Scientist: The target is a hemerythrin-like domain-containing protein from a Bacteroidota bacterium: MNTAISDPRTTFLLGAGLDVLHQESREWLETTSFWEDEMKFIDKLLHRSEPLNQDLKAHKEMMESLHHLHDDFLNQLIEDVIEQEQLLARLERKEKGLADWDYRELHGRLHRRMDIMRKDFRLFKKVLFGYVKSL

The starting minibinder is: SEIVEEIEDMKRELVELIEEFVDDDDDDDDDDDIFAVFFAIFEFDEDFLFQFHRAARNGDEEALERLRGILEKLISALEEILEKKRERRER

In silico complex, binder last:
């Protein structure tokens, strides 16, 4: 009874409907858009928080970390989430020529990227909060 | 679901307030106001949207009420700051 279901390669997506994956991708669009707005605000905060001479190194490191998170991670993640949501919407409409795409593997990789970005940005915000409180 | 819909509306309002504040980058911004917004956002903190979507999916009403309360505080803080900015400009 359970032998076929217990195949170790069926970890994330067995039983998940296409509508569930699509809804999750829409939630990712909302999340990444909000992260973009937060980073714009943090950039404004850091530009207005001109450091005293003893904090110049820490301030520069915070600016560089923010730009790294944005330019190297978030920008590409946003683009890939947009593409995934569009793919899932087309699959829900049963457009031809898409049945052979490995959209479940793509979705699983994006899920991991979202988790990593969430963790890294949370860590950055904790460090930033300590820095801002010290001013 | 009614609390979920209310939070969805409040999320849209929050995004609009943040965008208004960010897009208004003239030199009359008060450093205390900027720091107040930062501290309110940090208290909001952590993947609010992630927690909300999970709570909504699971029907976790206690989590939804807590998230609504946090969101109300953040919206109120931003609204007060933006109102003070508008009054300063009309002097």
């Amino acid at each position: 009874m359970n032998t076929a279901i217990s195949d170790p390669r069926t970890t994330f997506l067995l039983g998940a409907g296409l509508d569930v994956l699509h809804q999750e991708s829409r939630e990712w669009l909302e999340t990444t858009s909000f992260w973009e707005d937060e980073m714009k605000f943090i950039d404004k905060l850091l530009h207005r928080s001109e450091p005293l001479n003893q904090d110049l190194k820490a301030h520069k490191e915070m600016m560089e970390s923010l730009h790294h998170l944005h330019d190297d991670f978030l920008n590409q993640l946003i683009e890939d989430v947009i593409e995934q949501e569009q793919l899932l919407a087309r699959l829900e409409r049963k457009e031809k020529g898409l049945a052979d795409w490995d959209y479940r593997e793509l979705h699983g990789r994006l899920h991991r990227r979202m988790d990593i970005m969430r963790k890294d940005f949370r860590l950055f915000k904790k460090v930033l909060f300590g820095y801002v409180k010290s001013l | 679901s009614e609390i979920v819909e209310e939070i969805e509306d409040m999320k849209r309002e929050l995004v609009e307030l943040i965008e208004e504040f960010v897009d208004d980058d003239d030199d009359d911004d008060d450093d205390d106001d900027i720091f107040a917004v930062f501290f309110a956002i940090f208290e909001f903190d952590e993947d609010f949207l992630f927690q909300f979507h999970r709570a909504a999916r699971n029907g976790d009403e206690e989590a939804l009420e807590r998230l609504r309360g946090i969101l109300e505080k953040l919206i109120s803080a931003l609204e007060e700051i933006l109102e003070k900015k508008r009054e300063r400009r009309e002097r």

Colleague: All structures and binding changes here are computed, and none is confirmed by measurement.

Scientist: Binder E19 sits near the target's like-charged D37, while binder H53 touches target E27 and hydrogen-bonds to E30. Would E19->H + H53->R loosen the grip?

Colleague: No, the predicted grip stays about the same, so we keep the starting design. H19 hydrogen-bonds to target D37 and R53 forms a salt bridge with target E30, but binder L49 leaves target F34, perhaps offsetting those gains.

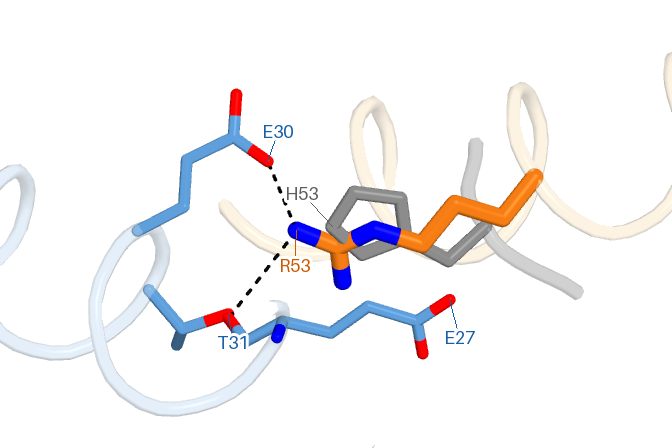
H53->R beside target E27, E30 and T31, with the old side chain gray, the new one orange and target residues blue. Throughout, dashed lines are the polar contacts of just the one model drawn; the text goes by what most predictions agree on, which may be fewer bonds.

Scientist: In the first helix, binder E8 lies near target E30, and binder V22 rests on target K40 and F41. How does E8->R + V22->A affect binding?

Colleague: Computed binding becomes more favourable, making this mutant the current lead. R8 turns a repulsion into a salt bridge with target E30, and A22 makes a backbone hydrogen bond to target K44. Charge reversal is a plausible reason, though either substitution could be responsible.

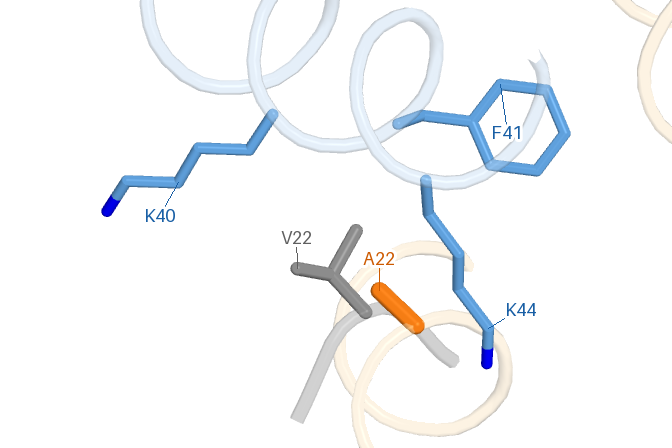
V22->A with target K40, F41 and K44.

Scientist: Binder loop residue D29 grazes target R48, and I34, in the second helix, contacts target L45 and R48. Does D29->V + I34->L gain or lose affinity?

Colleague: It gains predicted affinity and becomes the current lead. V29 makes a backbone hydrogen bond to target R48, while L34 and binder I18 both reach target F41. Better burial of that ring may help, but neither substitution is tested alone.

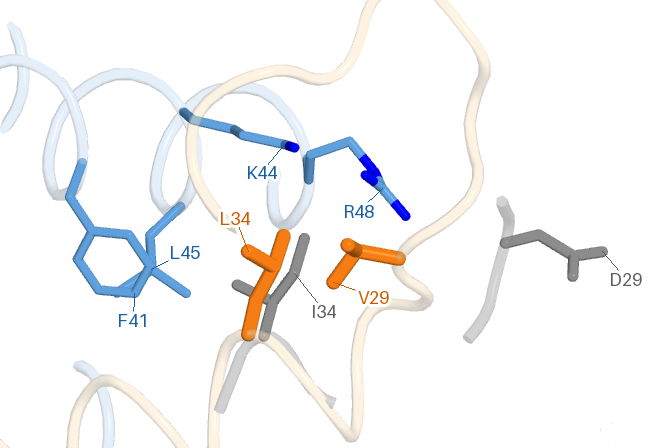
I34->L and D29->V with target F41, K44, L45 and R48.

Scientist: Binder F38 nestles among target F41, L45, L128, F129 and V132, while loop residue F44 has no stable partner. Does F38->W + F44->L cost us anything?

Colleague: Yes, modelled binding falls, so the lead stands. L44 finds target F34, but W38 trades target F41 for I42, and binder V29 and D31 lose their bonds to target R48. The bigger ring may push neighbouring contacts out of place.

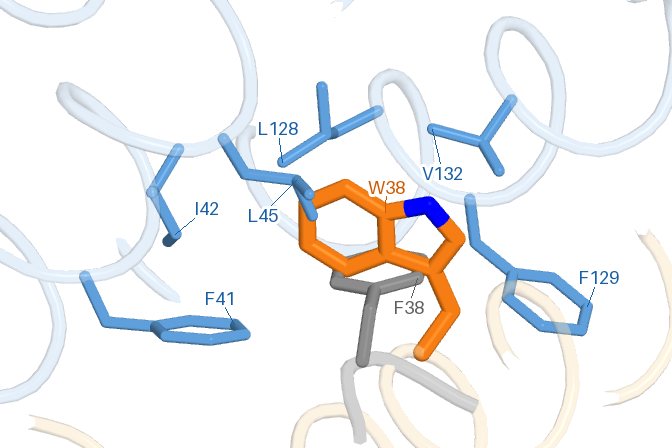
F38->W among target F41, I42, L45, L128, F129 and V132.

Scientist: Binder F39 lies against target F129, V132 and K133, and R57, in the third helix, pairs with target E27. Would F39->L + R57->F be a step backward?

Colleague: Yes, a large one in the predictions, and we drop it. No reliable bound arrangement emerges, so there are no new contacts to read. Losing an aromatic ring and a salt bridge together may be too much.

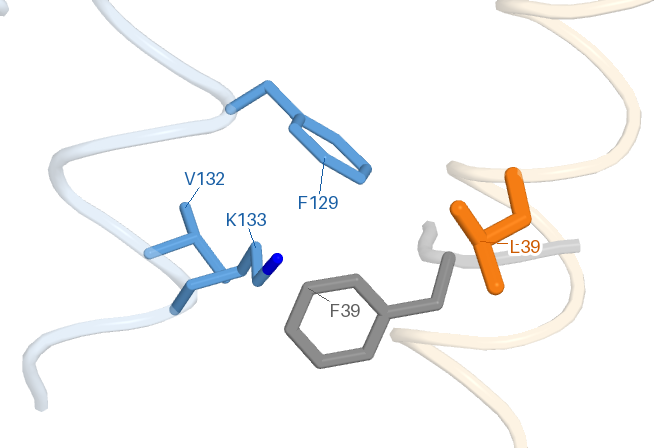
F39->L near target F129, V132 and K133.

Scientist: Binder I41 touches the target's F41. Can you help me understand what I41->L does to recognition?

Colleague: Predicted recognition improves, and this is now the current lead. L41 touches the same ring, and binder L34 picks up target L45. Leucine branches farther from the backbone and suits helices better than isoleucine, which may let this helix settle more snugly.

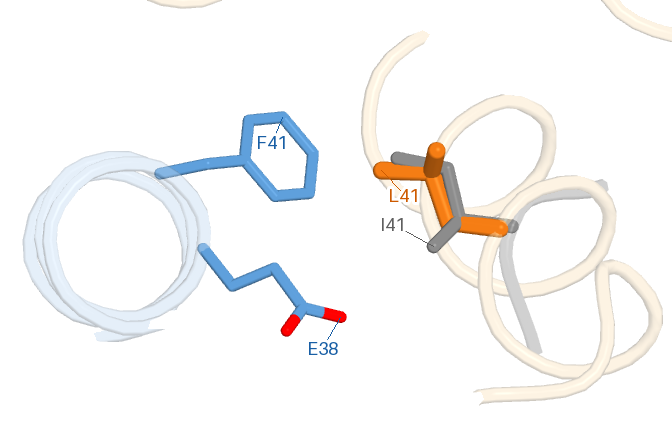
I41->L beside target E38 and F41.

Scientist: Binder loop residue D47 forms a salt bridge with target R122, and H53 still meets target E27 and E30. Would the D47->S + H53->L mutant lose its grip?

Colleague: Yes, the predicted grip loosens greatly, so the lead is unchanged. The model cannot place this binder with confidence. Serine lacks aspartate's charge and leucine's side chain cannot hydrogen-bond, so either loss could matter.

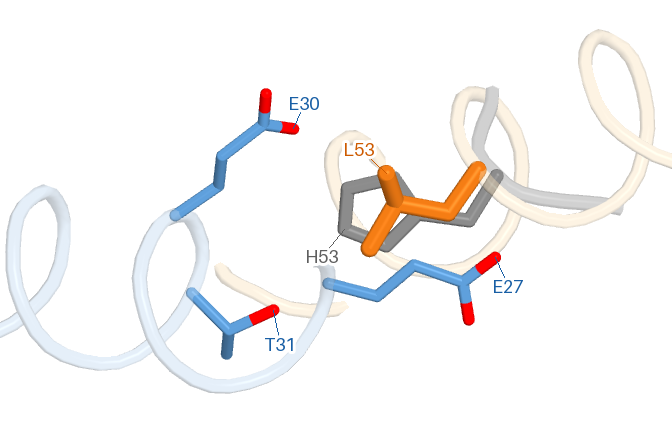
H53->L overlaid on the lead's pose, with target E27, E30 and T31.

Scientist: Binder loop residue D24 brushes target K44, and F35 contacts target L45, V132 and L135. What does D24->E + F35->M do to the favourability of binding?

Colleague: It is essentially unaffected in the model, and we keep the lead. E24 only skims target K44 and R48, while M35 retains just target V132. That suggests position 35 can manage without a ring.

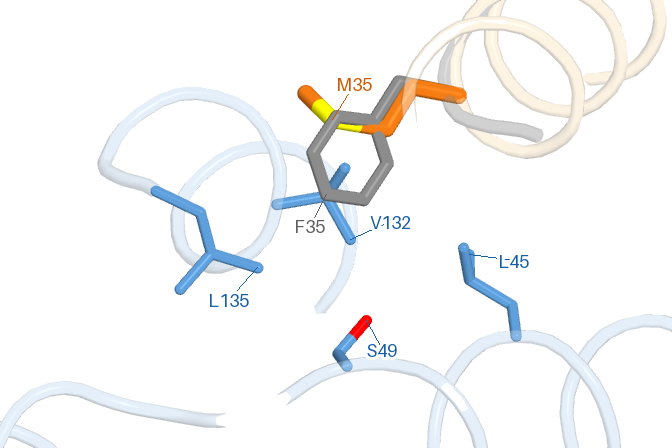
F35->M with target L45, S49, V132 and L135.

Scientist: Binder L41 rests on target F41. Does L41->F gain or lose affinity against the current lead?

Colleague: It loses predicted affinity and is set aside. The new ring touches target E38 as well as F41, but binder F42 loses target K126. Since leucine outdoes both isoleucine and phenylalanine here, shape seems to matter more than bulk.

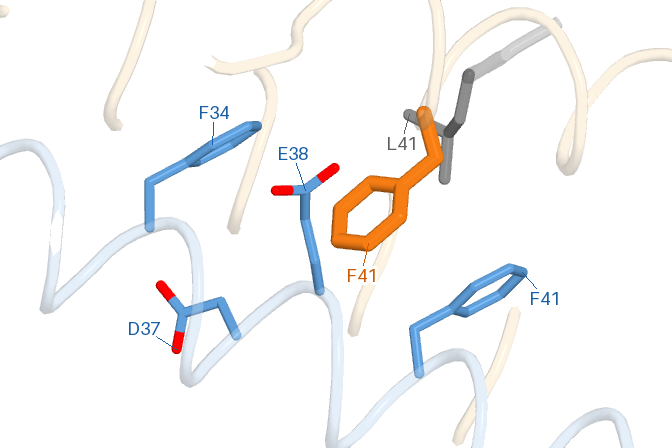
L41->F near target F34, D37, E38 and F41.

Scientist: Binder F38 fills its hydrophobic pocket, while K85, in the fourth helix, makes no lasting target contact. Is there a cost to F38->M + K85->E?

Colleague: Yes, computed binding weakens, so neither is kept. M38 holds target F41, L45 and V132 but misses L128 and F129, and E85 stays clear of the target. Incomplete filling of the pocket is the likelier cause.

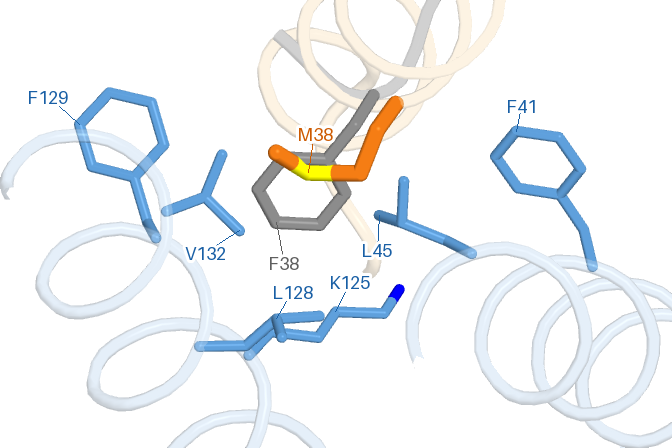
F38->M among target F41, L45, K125, L128, F129 and V132.

Scientist: Binder K11 has no steady partner in the current lead, and L34 lies against target F41, L45 and R48. Would K11->R + L34->E set us back?

Colleague: Yes, predicted binding is far worse, and the lead stays. R11 touches target F34, and E34 forms a salt bridge with target R48 but gives up the hydrophobic contacts. The new charge pair probably cannot repay the packing lost.

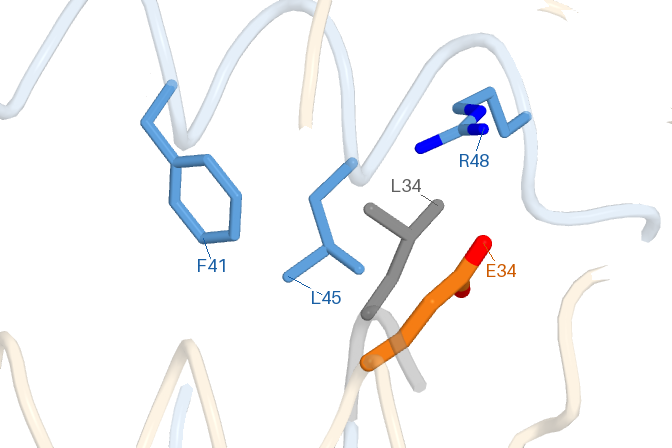
L34->E with target F41, L45 and R48.

Scientist: Binder K11 remains unpartnered, and F39 touches target F129 and V132. How does K11->R + F39->L affect recognition?

Colleague: Recognition suffers in the model, so we discard the pair. R11 just grazes target E30 and F34, and L39 keeps only target F129. Leucine may be too short to reach V132, although the arginine could share the blame.

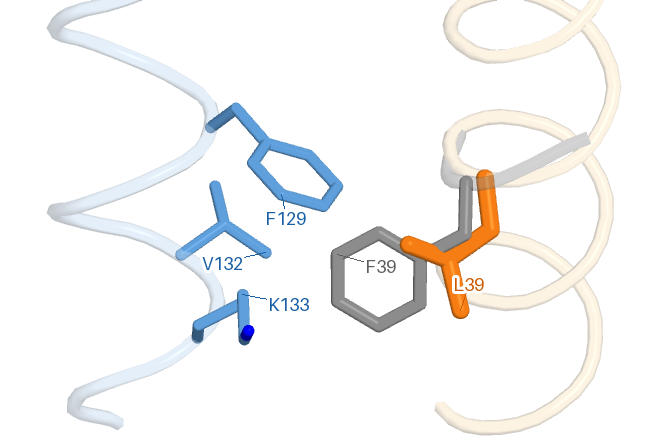
F39->L alongside target F129, V132 and K133.

Scientist: Binder I18, in the first helix, leans on target F41, and D47 pairs with target R122. Would I18->P + D47->M loosen the grip?

Colleague: Yes, the predicted grip loosens a great deal, and the lead stands. P18 hardly reaches target F41, M47 finds no stable partner, and binder L14 leaves target F34. Proline probably distorts the helix, and a salt bridge disappears too.

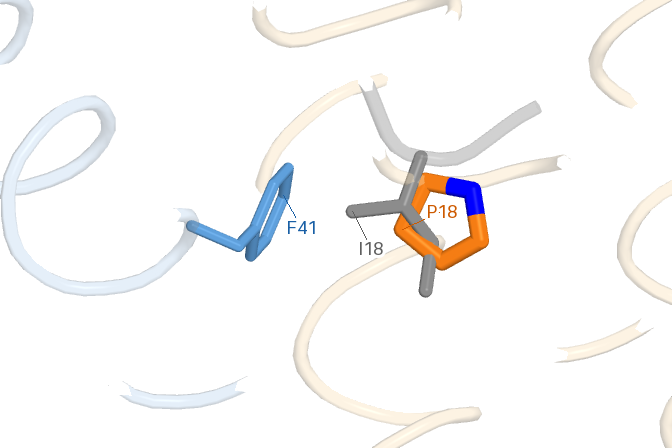
I18->P beside target F41.

Scientist: Binder F39 spans target F129 and V132. How does the favourability of binding change with F39->Y alone?

Colleague: It goes down in the predictions, so phenylalanine stays. Y39 retains only target F129, and binder L34 loses target L45. The added hydroxyl may fit this largely nonpolar patch poorly and shift the helix.

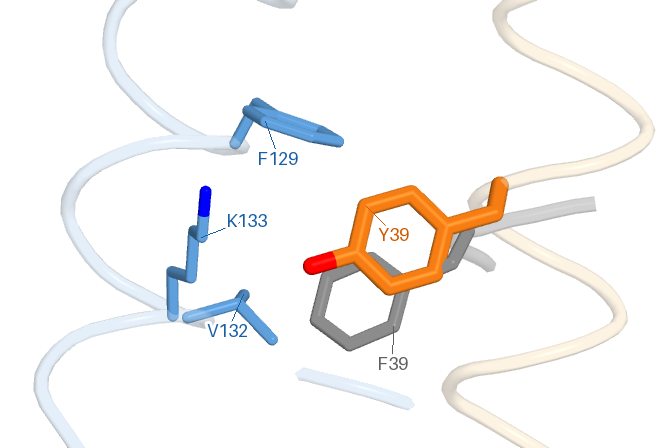
F39->Y near target F129, V132 and K133.

Scientist: Binder F35 contacts target L45, V132 and L135, and H53 sits by target E27 and E30. Does F35->M + H53->D gain or lose affinity?

Colleague: It loses a great deal of predicted affinity and is dropped, with no trustworthy placement on the target. Methionine at 35 appears tolerated in the earlier mutant, so suspicion falls on D53, which would put a negative charge beside two target glutamates.

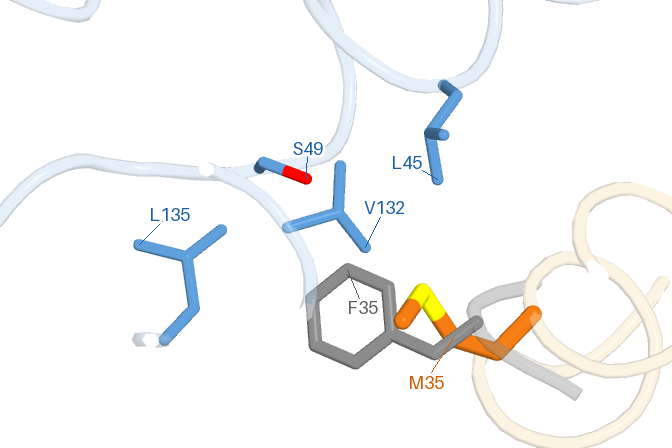
F35->M beside target L45, S49, V132 and L135.

Scientist: Binder D31, at the start of the second helix, lightly touches target R48. Does D31->E cost any binding?

Colleague: No, modelled binding holds about level, and we stay with the lead. E31 rests against target S49 instead. The charge is conserved, and one marginal contact seems simply to replace another.

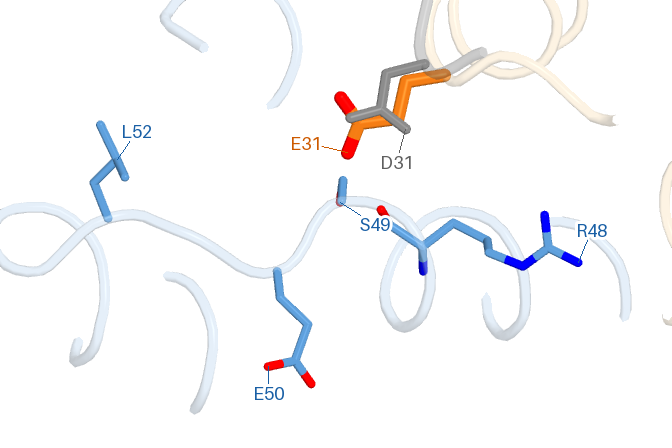
D31->E with target R48, S49, E50 and L52.

Scientist: Binder F35 still meets target L45, V132 and L135, while F50, in the third helix, has no stable contact. Would F35->V + F50->Q be a step backward?

Colleague: No, it is a predicted step forward and becomes the current lead. V35 touches only target V132, and Q50 lies against target R118. Glutamine may suit that polar neighbourhood better than an idle hydrophobic ring, but the two effects cannot be separated.

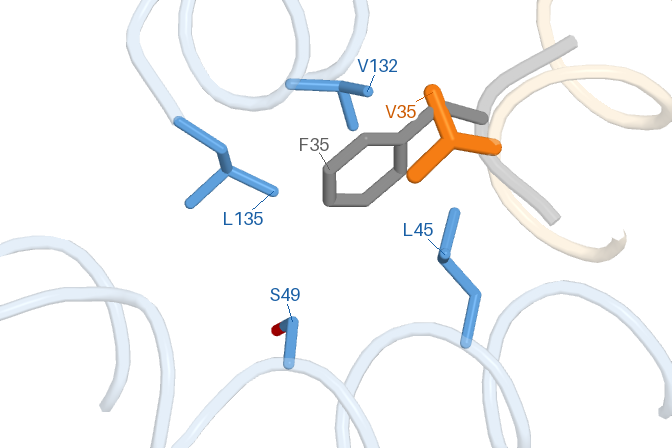
F35->V with target L45, S49, V132 and L135.

Scientist: Which design is best overall?

Colleague: That last mutant, which carries E8->R + V22->A + D29->V + I34->L + F35->V + I41->L + F50->Q. It is predicted to bind far better than the start, with a confidently modelled interface: SEIVEEIRDMKRELVELIEEFADDDDDDVDDDDLVAVFFALFEFDEDFLQQFHRAARNGDEEALERLRGILEKLISALEEILEKKRERRER

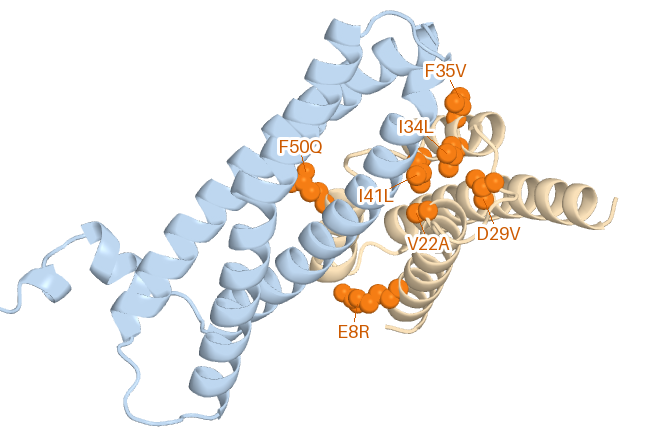
The final complex, with the target pale blue, the binder pale orange and side chains that differ from the start as orange spheres.

Scientist: So what does this target want from a binder?

Colleague: The predictions favour a closely fitted hydrophobic core. Phenylalanines at binder 38 and 39, alongside F42, cover the target patch around F129 and V132. Leucines at binder 34 and 41 suit target F41, while binder L14, V15 and I18 cover target F34. Binder 35 can be as small as valine, at least with glutamine at 50.

Around that core, they favour complementary polar groups. Binder R8, H53 and R57 face the target's acidic E27 and E30, while binder D31 meets target R48 and binder E46 and D47 meet target R122.

They argue against resizing the ring at binder 38, leucine or tyrosine at 39, phenylalanine at 41, a charge at 34, proline at 18, an acidic or nonpolar residue at 53, and removing the charge at 47. Only the warnings about tyrosine at 39 and phenylalanine at 41 rest on single substitutions, so the others are less certain.